The target is a cupin domain-containing protein from Spirochaetales, or possibly a single domain of it. Its site combines a helix near the N-terminus with neighbouring strands and loops.

Target sequence: MASISEVIKKYNLSPLPGEGGFFRFITEFGNAGCIYYLITKSTFSSMHKLTDDELWFFLEGGTSEQLIIDSNGKEEIRVLNQDNRDSLVNGGSFQGTRLLDGEYALFSTVMSPKYSDDMYSSPDEEFLLSHPKAKEFLN

Starting nanobody: QVQLVETGGGLVQPGGSLRLSCTASGFTFSSNIMTWYRQAPGKQRELVAVISSDGEYTNYTDSVRGRFTISRDNTKNMVYLQMNSLKPEDTAVYYCNVIISSSWGQGTQVTVSS

Computed backbone of the complex, before any changes:
Amino acid sequence: MASISEVIKKYNLSPLPGEGGFFRFITEFGNAGCIYYLITKSTFSSMHKLTDDELWFFLEGGTSEQLIIDSNGKEEIRVLNQDNRDSLVNGGSFQGTRLLDGEYALFSTVMSPKYSDDMYSSPDEEFLLSHPKAKEFLN
Amino acid sequence: QVQLVETGGGLVQPGGSLRLSCTASGFTFSSNIMTWYRQAPGKQRELVAVISSDGEYTNYTDSVRGRFTISRDNTKNMVYLQMNSLKPEDTAVYYCNVIISSSWGQGTQVTVSS
């Protein structure tokens, strides 16, 4: 418990609007932008789509499960933890990431080009009916 | 088991204020990070504020920063959200939670309308 509080304070993390979890912008470099990103059992990366690629790096904490649904509707589950530290989510895929064990998981994520709000979309009801597992990844 | 009871919601005009309260039980309150969330109709639940166990660290989502203040009273197992300068986009059901729980209370409705 003290470790979650110390991590949020140490990295000056704030709530991430829309998607969920906690974040802090680190820097831009070239065309890319990167953040720290932290999830817990009560707030996590809600199912969403980005127009461009996002690269995830696991830094510390518990094990996370990532659901990826590509533009053809193909579903994939990835595990992120200290043994599985990276995941590239291709643009156009829906993705959600939730905590399976432990009290938090901390990542860094990178987008190139850097994130802007027009890249982000939420799943609609038709998508959720077609992909019932995606409902398990909604805040 | 975690139990959370939110109170203090209501109807208020734009620019008005409300203070939400949350009574928490079923866990060691003074050792845990507490949070406030909100959920507007048709939207997912959004984290809006966080407070450390000792109350010395707080943080907020950008849309409420400077208008909302989270606080806690560890002797009463309560967490609060003071909401000032309310806007129509703040209309939502508000929930508190402990950061380690996936269980939720019923929430308290806040409606900002002229």

All structures and outcomes here are computed, and none comes from a binding measurement. Numbering runs sequentially along each chain and follows no antibody scheme.

At the start, the binder's Ile33 and Tyr57 rest on the target helix, its Leu47 and Val50 cover target Phe22, and its CDR3 lies along the target loop around Thr40 and Ser42.

The first step puts valine in place of Ile99 in CDR3, and the modelled interface deteriorates. Isoleucine packs against target Ile4, Phe22 and Thr40, with backbone hydrogen bonds to Thr40 and Ser42. The variant cannot be placed reliably, perhaps because valine is too short for this spot.

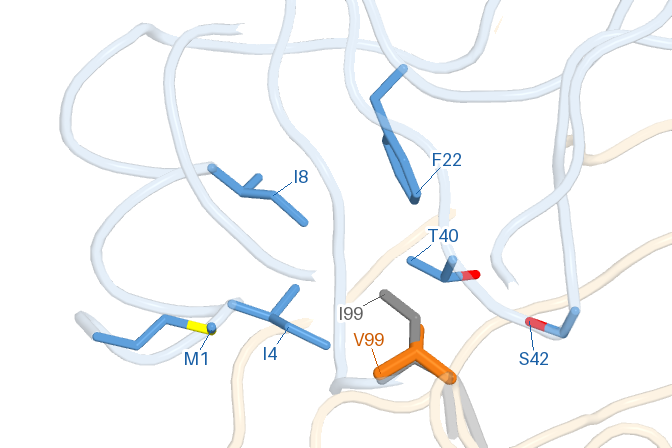
Valine (orange) in place of Ile99 (gray), with target residues including Ile4, Phe22 and Thr40 in blue. Dashes in these pictures mark polar contacts in a single prediction; only those that persist from model to model count as bonds in the text.

With methionine in place of Ile100, also in CDR3, the modelled interface deteriorates. Isoleucine leans on target Glu103, while methionine leaves the binder's position uncertain. A longer, more flexible chain may fit less well.

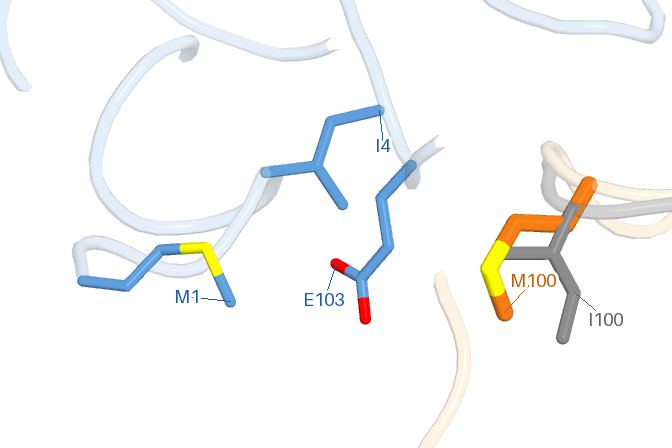
Methionine in place of Ile100, with target Met1, Ile4 and Glu103.

Asparagine in place of Ser52 in CDR2 makes the modelled interface deteriorate. Serine only grazes target Ser5, so its contacts do little to explain why the variant has no dependable pose.

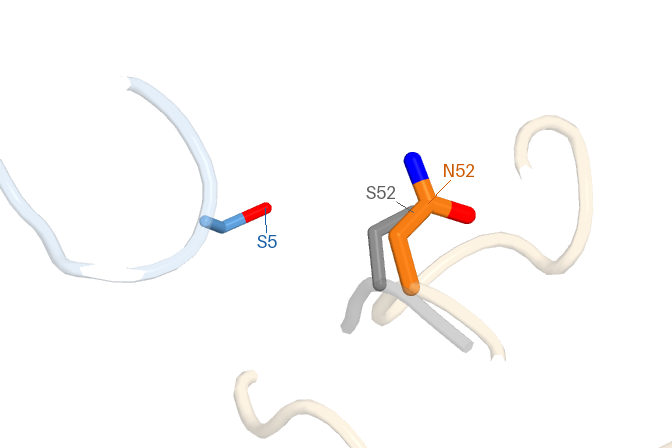
Asparagine in place of Ser52, beside target Ser5.

Next comes arginine in place of Ser101 in CDR3, and the modelled interface deteriorates. Serine lightly touches target Lys41 and Ser42. The variant finds no clear placement, possibly because a long, positive side chain is unwelcome near a lysine.

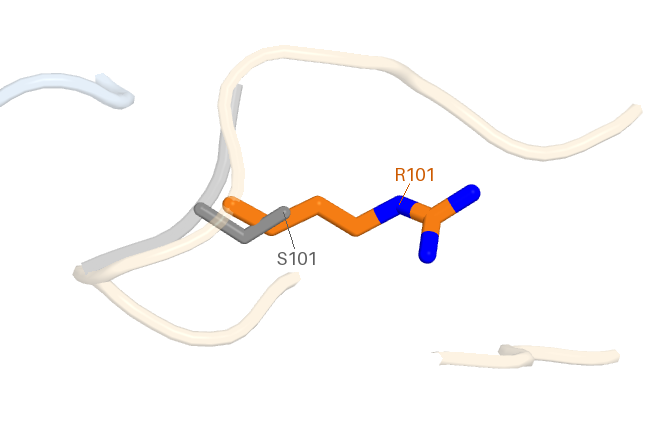
Arginine in place of Ser101, overlaid on the earlier design's pose, with no target residue near enough to draw.

With threonine in place of the binder's Ile100, the modelled interface improves. Both residues pack against target Glu103, but threonine is smaller and carries a hydroxyl, which may better suit an acidic neighbour. The gain comes although binder Tyr57 loses its hydrogen bond to target Asn12. This becomes the working design.

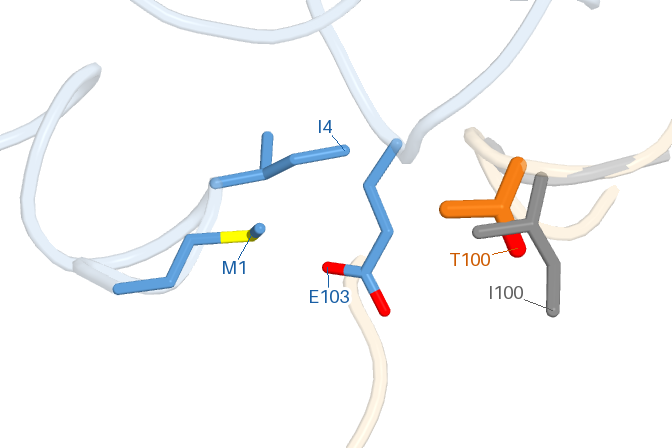
Threonine in place of Ile100, with target Met1, Ile4 and Glu103.

Aspartate goes in place of Tyr57 in CDR2, and the modelled interface deteriorates sharply. Tyrosine lies against target Ile8 and Lys9 and hydrogen-bonds to the backbone of Leu13. Aspartate probably lacks the surface and reach to do the same, and no reliable complex emerges.

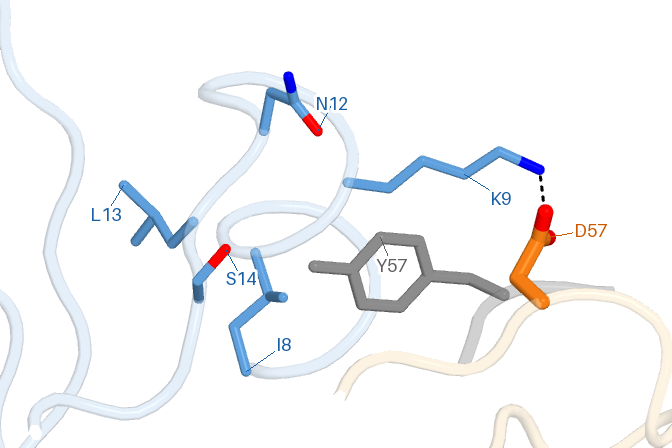
Aspartate in place of Tyr57, with target Ile8, Lys9, Asn12 and Leu13.

The next swap is aspartate in place of the binder's Thr100. The modelled interface deteriorates. Packing on target Glu103 fades to a glancing touch, plausibly through repulsion between like charges. Binder Tyr57 regains its bond to target Asn12, but binder Tyr37 and Trp104 stop packing on target Ser42, and binder Asn59 leaves target Pro15.

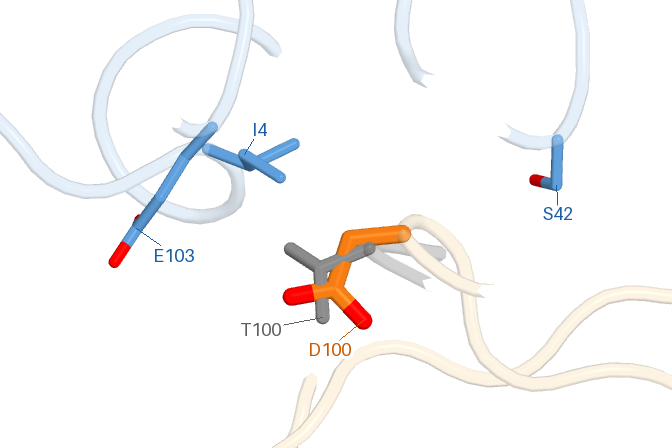
Aspartate in place of Thr100, with target Ile4, Ser42 and Glu103.

With tryptophan in place of Ser102 in CDR3, the modelled interface deteriorates greatly. Serine just brushes target Lys41, and the variant has no convincing pose. There may be too little room for so large a ring.

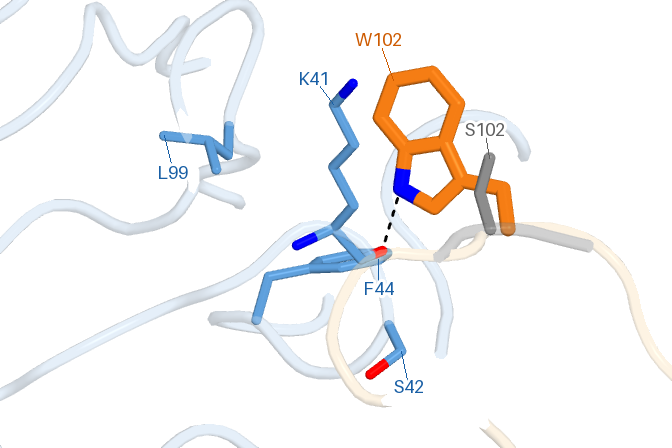
Tryptophan in place of Ser102, with target Lys41, Ser42, Phe44 and Leu99.

Threonine in place of the binder's Ser52 leaves the modelled interface essentially unchanged. A faint contact with target Lys9 gives way to one with Ser5, and binder Tyr57 recovers its hydrogen bond to target Asn12. The extra methyl seems tolerated, but the working design keeps serine.

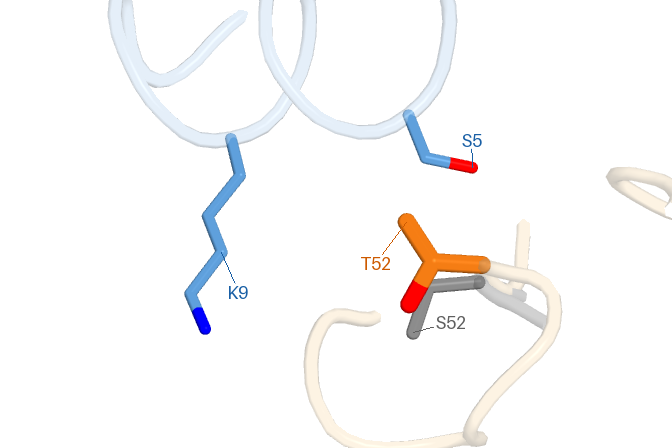
Threonine in place of Ser52, with target Ser5 and Lys9.

When phenylalanine stands in place of the binder's Ile99, the modelled interface deteriorates severely. Isoleucine fits against target Ile4, Phe22 and Thr40, whereas the variant cannot be docked with confidence. A rigid ring may be too bulky here despite the hydrophobic neighbours.

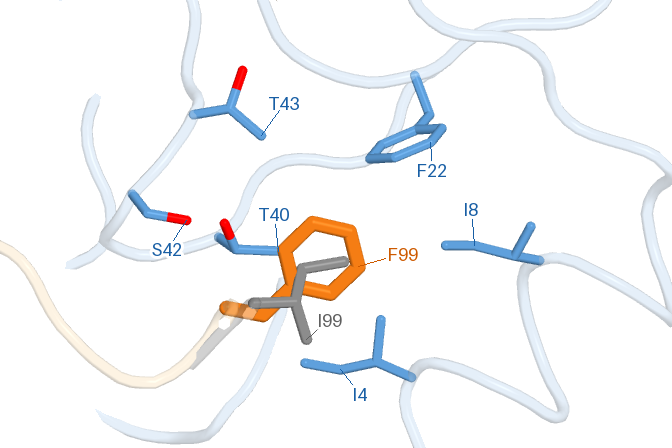
Phenylalanine in place of Ile99, with target Ile4, Ile8, Phe22 and Thr40.

Leucine in place of Val50 in CDR2 causes the modelled interface to deteriorate. Either residue packs against target Phe22. Elsewhere, binder Arg45 gains contact with target Asn139, and binder Asn59 a hydrogen bond to target Ser14, so the contacts do not explain the decline.

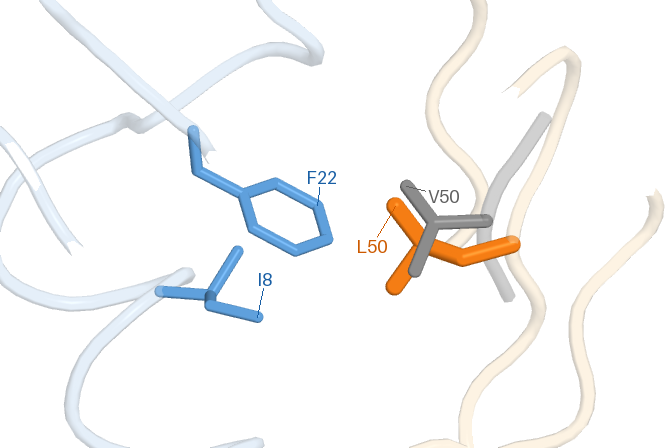
Leucine in place of Val50, with target Ile8 and Phe22.

The following step puts glutamate in place of the binder's Ile99, and the modelled interface improves greatly. Glutamate packs against target Thr40 and hydrogen-bonds to it, giving up isoleucine's backbone bonds and its packing on target Ile4 and Phe22. In CDR2, Ser52 now rests on target Lys9 and Ser53 hydrogen-bonds to target Ser5. Binder Tyr37 loses its bond to target Ser42, and binder Asn59 its contact with target Pro15. A polar partner for Thr40 may let the binder settle better against the helix. The swap joins Thr100 in the working design.

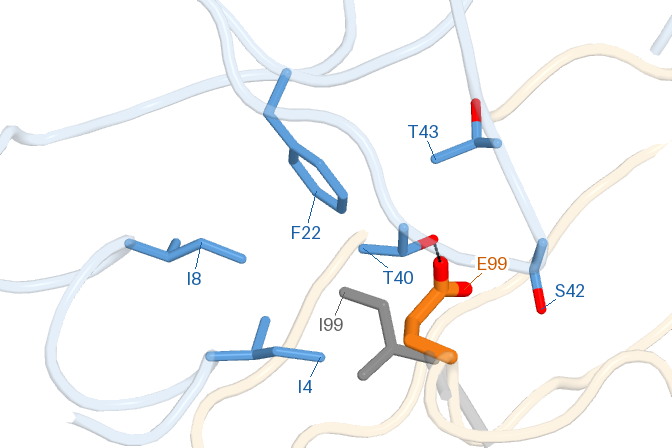
Glutamate in place of Ile99, with target Ile4, Phe22, Thr40 and Ser42.

With tyrosine in place of the binder's Thr100, the modelled interface deteriorates sharply. Threonine sits against target Glu103, while tyrosine only skims it and Lys41. The variants here together suggest a preference for a small, uncharged side chain.

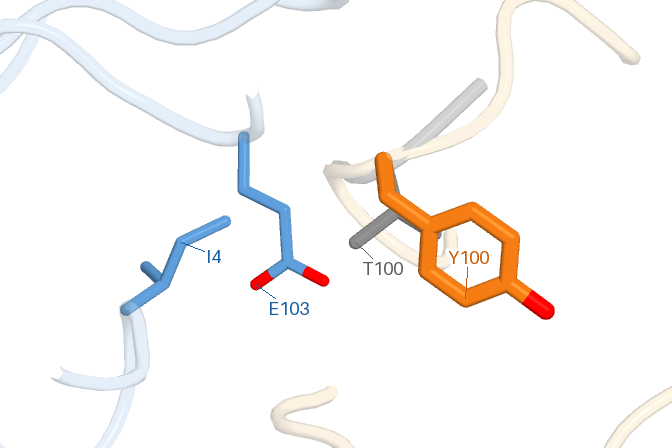
Tyrosine in place of Thr100, with target Ile4 and Glu103.

Methionines go in place of both Val50 and Ser52 in CDR2, and the modelled interface deteriorates greatly. Met50 keeps target Phe22 and adds Ile8, while Met52 keeps target Lys9 and adds Ser5 and Ile8. Binder Arg45 and Asn59 also gain contacts. However, binder Ser53 loses its hydrogen bonds to target Ser5, and binder Asp54 its salt bridge to target Lys9. The added bulk may displace these polar pairs, though neither swap can be blamed alone.

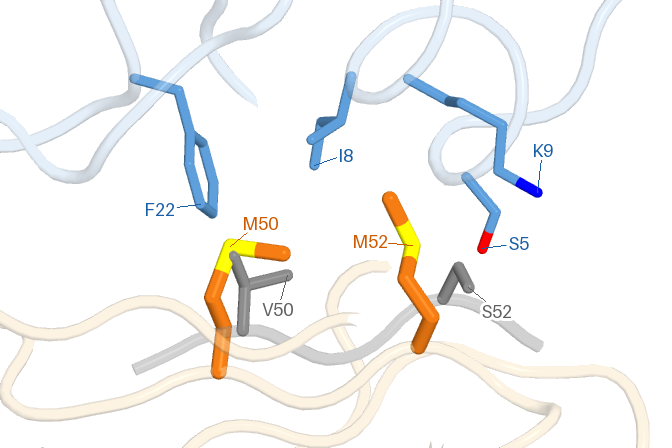
Methionines in place of Val50 and Ser52, with target Ser5, Ile8, Lys9 and Phe22.

The next step pairs aspartate in place of Glu56 with threonine in place of Asn59, both in CDR2. The modelled interface improves. Glu56 has no stable partner, whereas Asp56 forms a salt bridge with target Lys9. Thr59 stays against target Ser14 but lacks asparagine's hydrogen bond to the Leu13 backbone, and binder Val50 gains contact with target Pro15. The salt bridge may help, but the effects cannot be separated. Both swaps enter the working design.

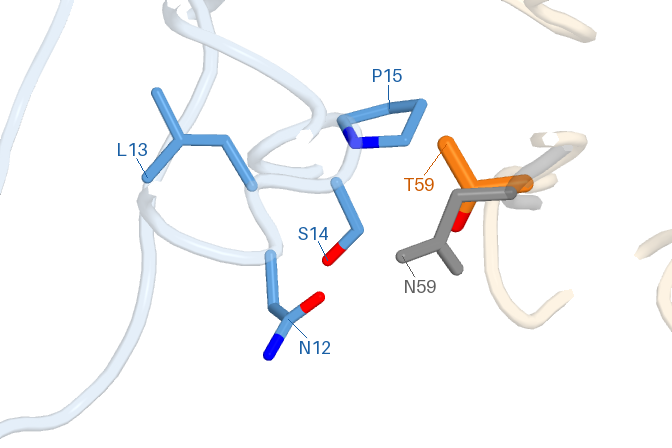
Threonine in place of Asn59, with target Asn12, Leu13, Ser14 and Pro15.

Phenylalanine in place of the binder's Glu99 makes the modelled interface deteriorate severely. The ring cannot supply glutamate's hydrogen bond to target Thr40, and once again phenylalanine here leaves the pose unresolved.

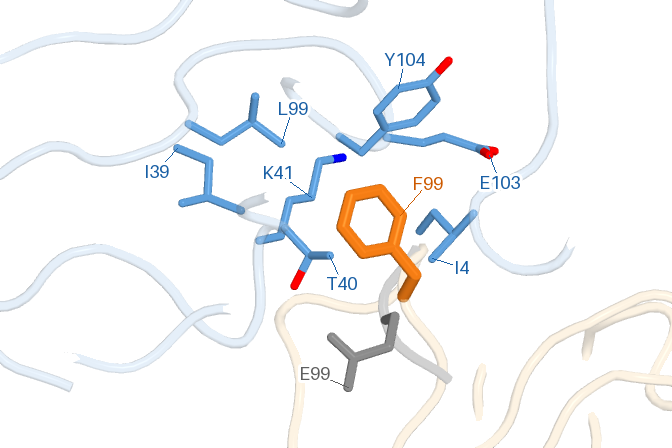
Phenylalanine in place of Glu99, overlaid on the earlier design's pose, with target Ile4, Thr40, Lys41 and Glu103.

With proline in place of the binder's Ser52, the modelled interface deteriorates. Proline still rests on target Lys9, but binder Asp56 loses its salt bridge to that lysine, and binder Ile33 and Thr61 lose target Ser5 and Pro15, respectively. New contacts from binder Asn97 to target Ser42 and from binder Glu99 to the backbone of target Lys41 do not compensate. Proline's rigidity may reshape CDR2.

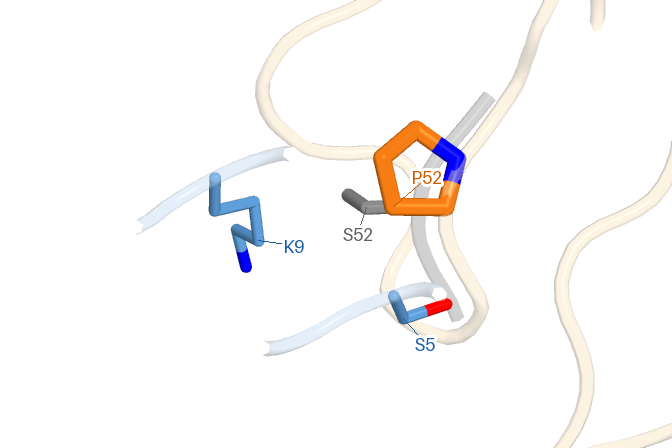
Proline in place of Ser52, with target Ser5 and Lys9.

The best design overall carries aspartate in place of Glu56, threonine in place of Asn59, glutamate in place of Ile99 and threonine in place of Ile100. Its interface is confidently predicted and greatly improved over the start.

Final sequence: QVQLVETGGGLVQPGGSLRLSCTASGFTFSSNIMTWYRQAPGKQRELVAVISSDGDYTTYTDSVRGRFTISRDNTKNMVYLQMNSLKPEDTAVYYCNVETSSSWGQGTQVTVSS

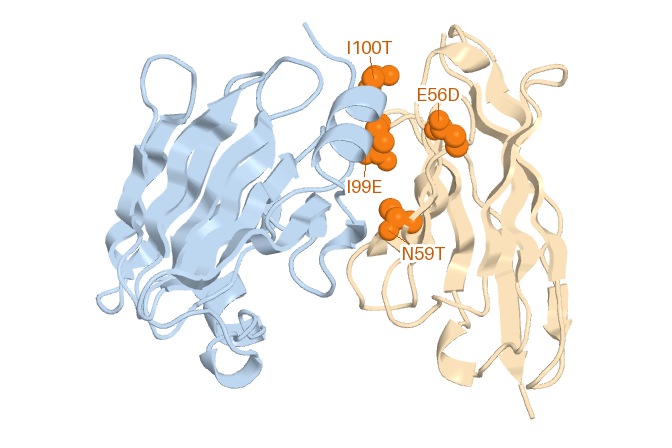
The final complex, with the target pale blue, the binder pale orange and the changed side chains as orange spheres.

The predictions favor a binder whose CDR3 offers glutamate at 99 to hydrogen-bond with target Thr40, and a small, neutral threonine at 100 against target Glu103. In CDR2 they favor tyrosine at 57 across target Ile8 and Lys9, a compact valine at 50 on target Phe22, and serine or threonine at 52. The favored design also sets binder Asp54 and Asp56 against target Lys9, binder Ser53 against target Ser5, and binder Thr59 against target Ser14. The binder's Ile33 and its framework residues Tyr37, Gln44, Leu47 and Trp104 extend the interface, though no step tests them.

The predictions disfavor valine or phenylalanine at binder position 99, bulk or negative charge at 100, large residues at 101 and 102, aspartate at 57, longer chains at 50, and asparagine or proline at 52. On this target, they reward well-placed polar groups more than added hydrophobic bulk.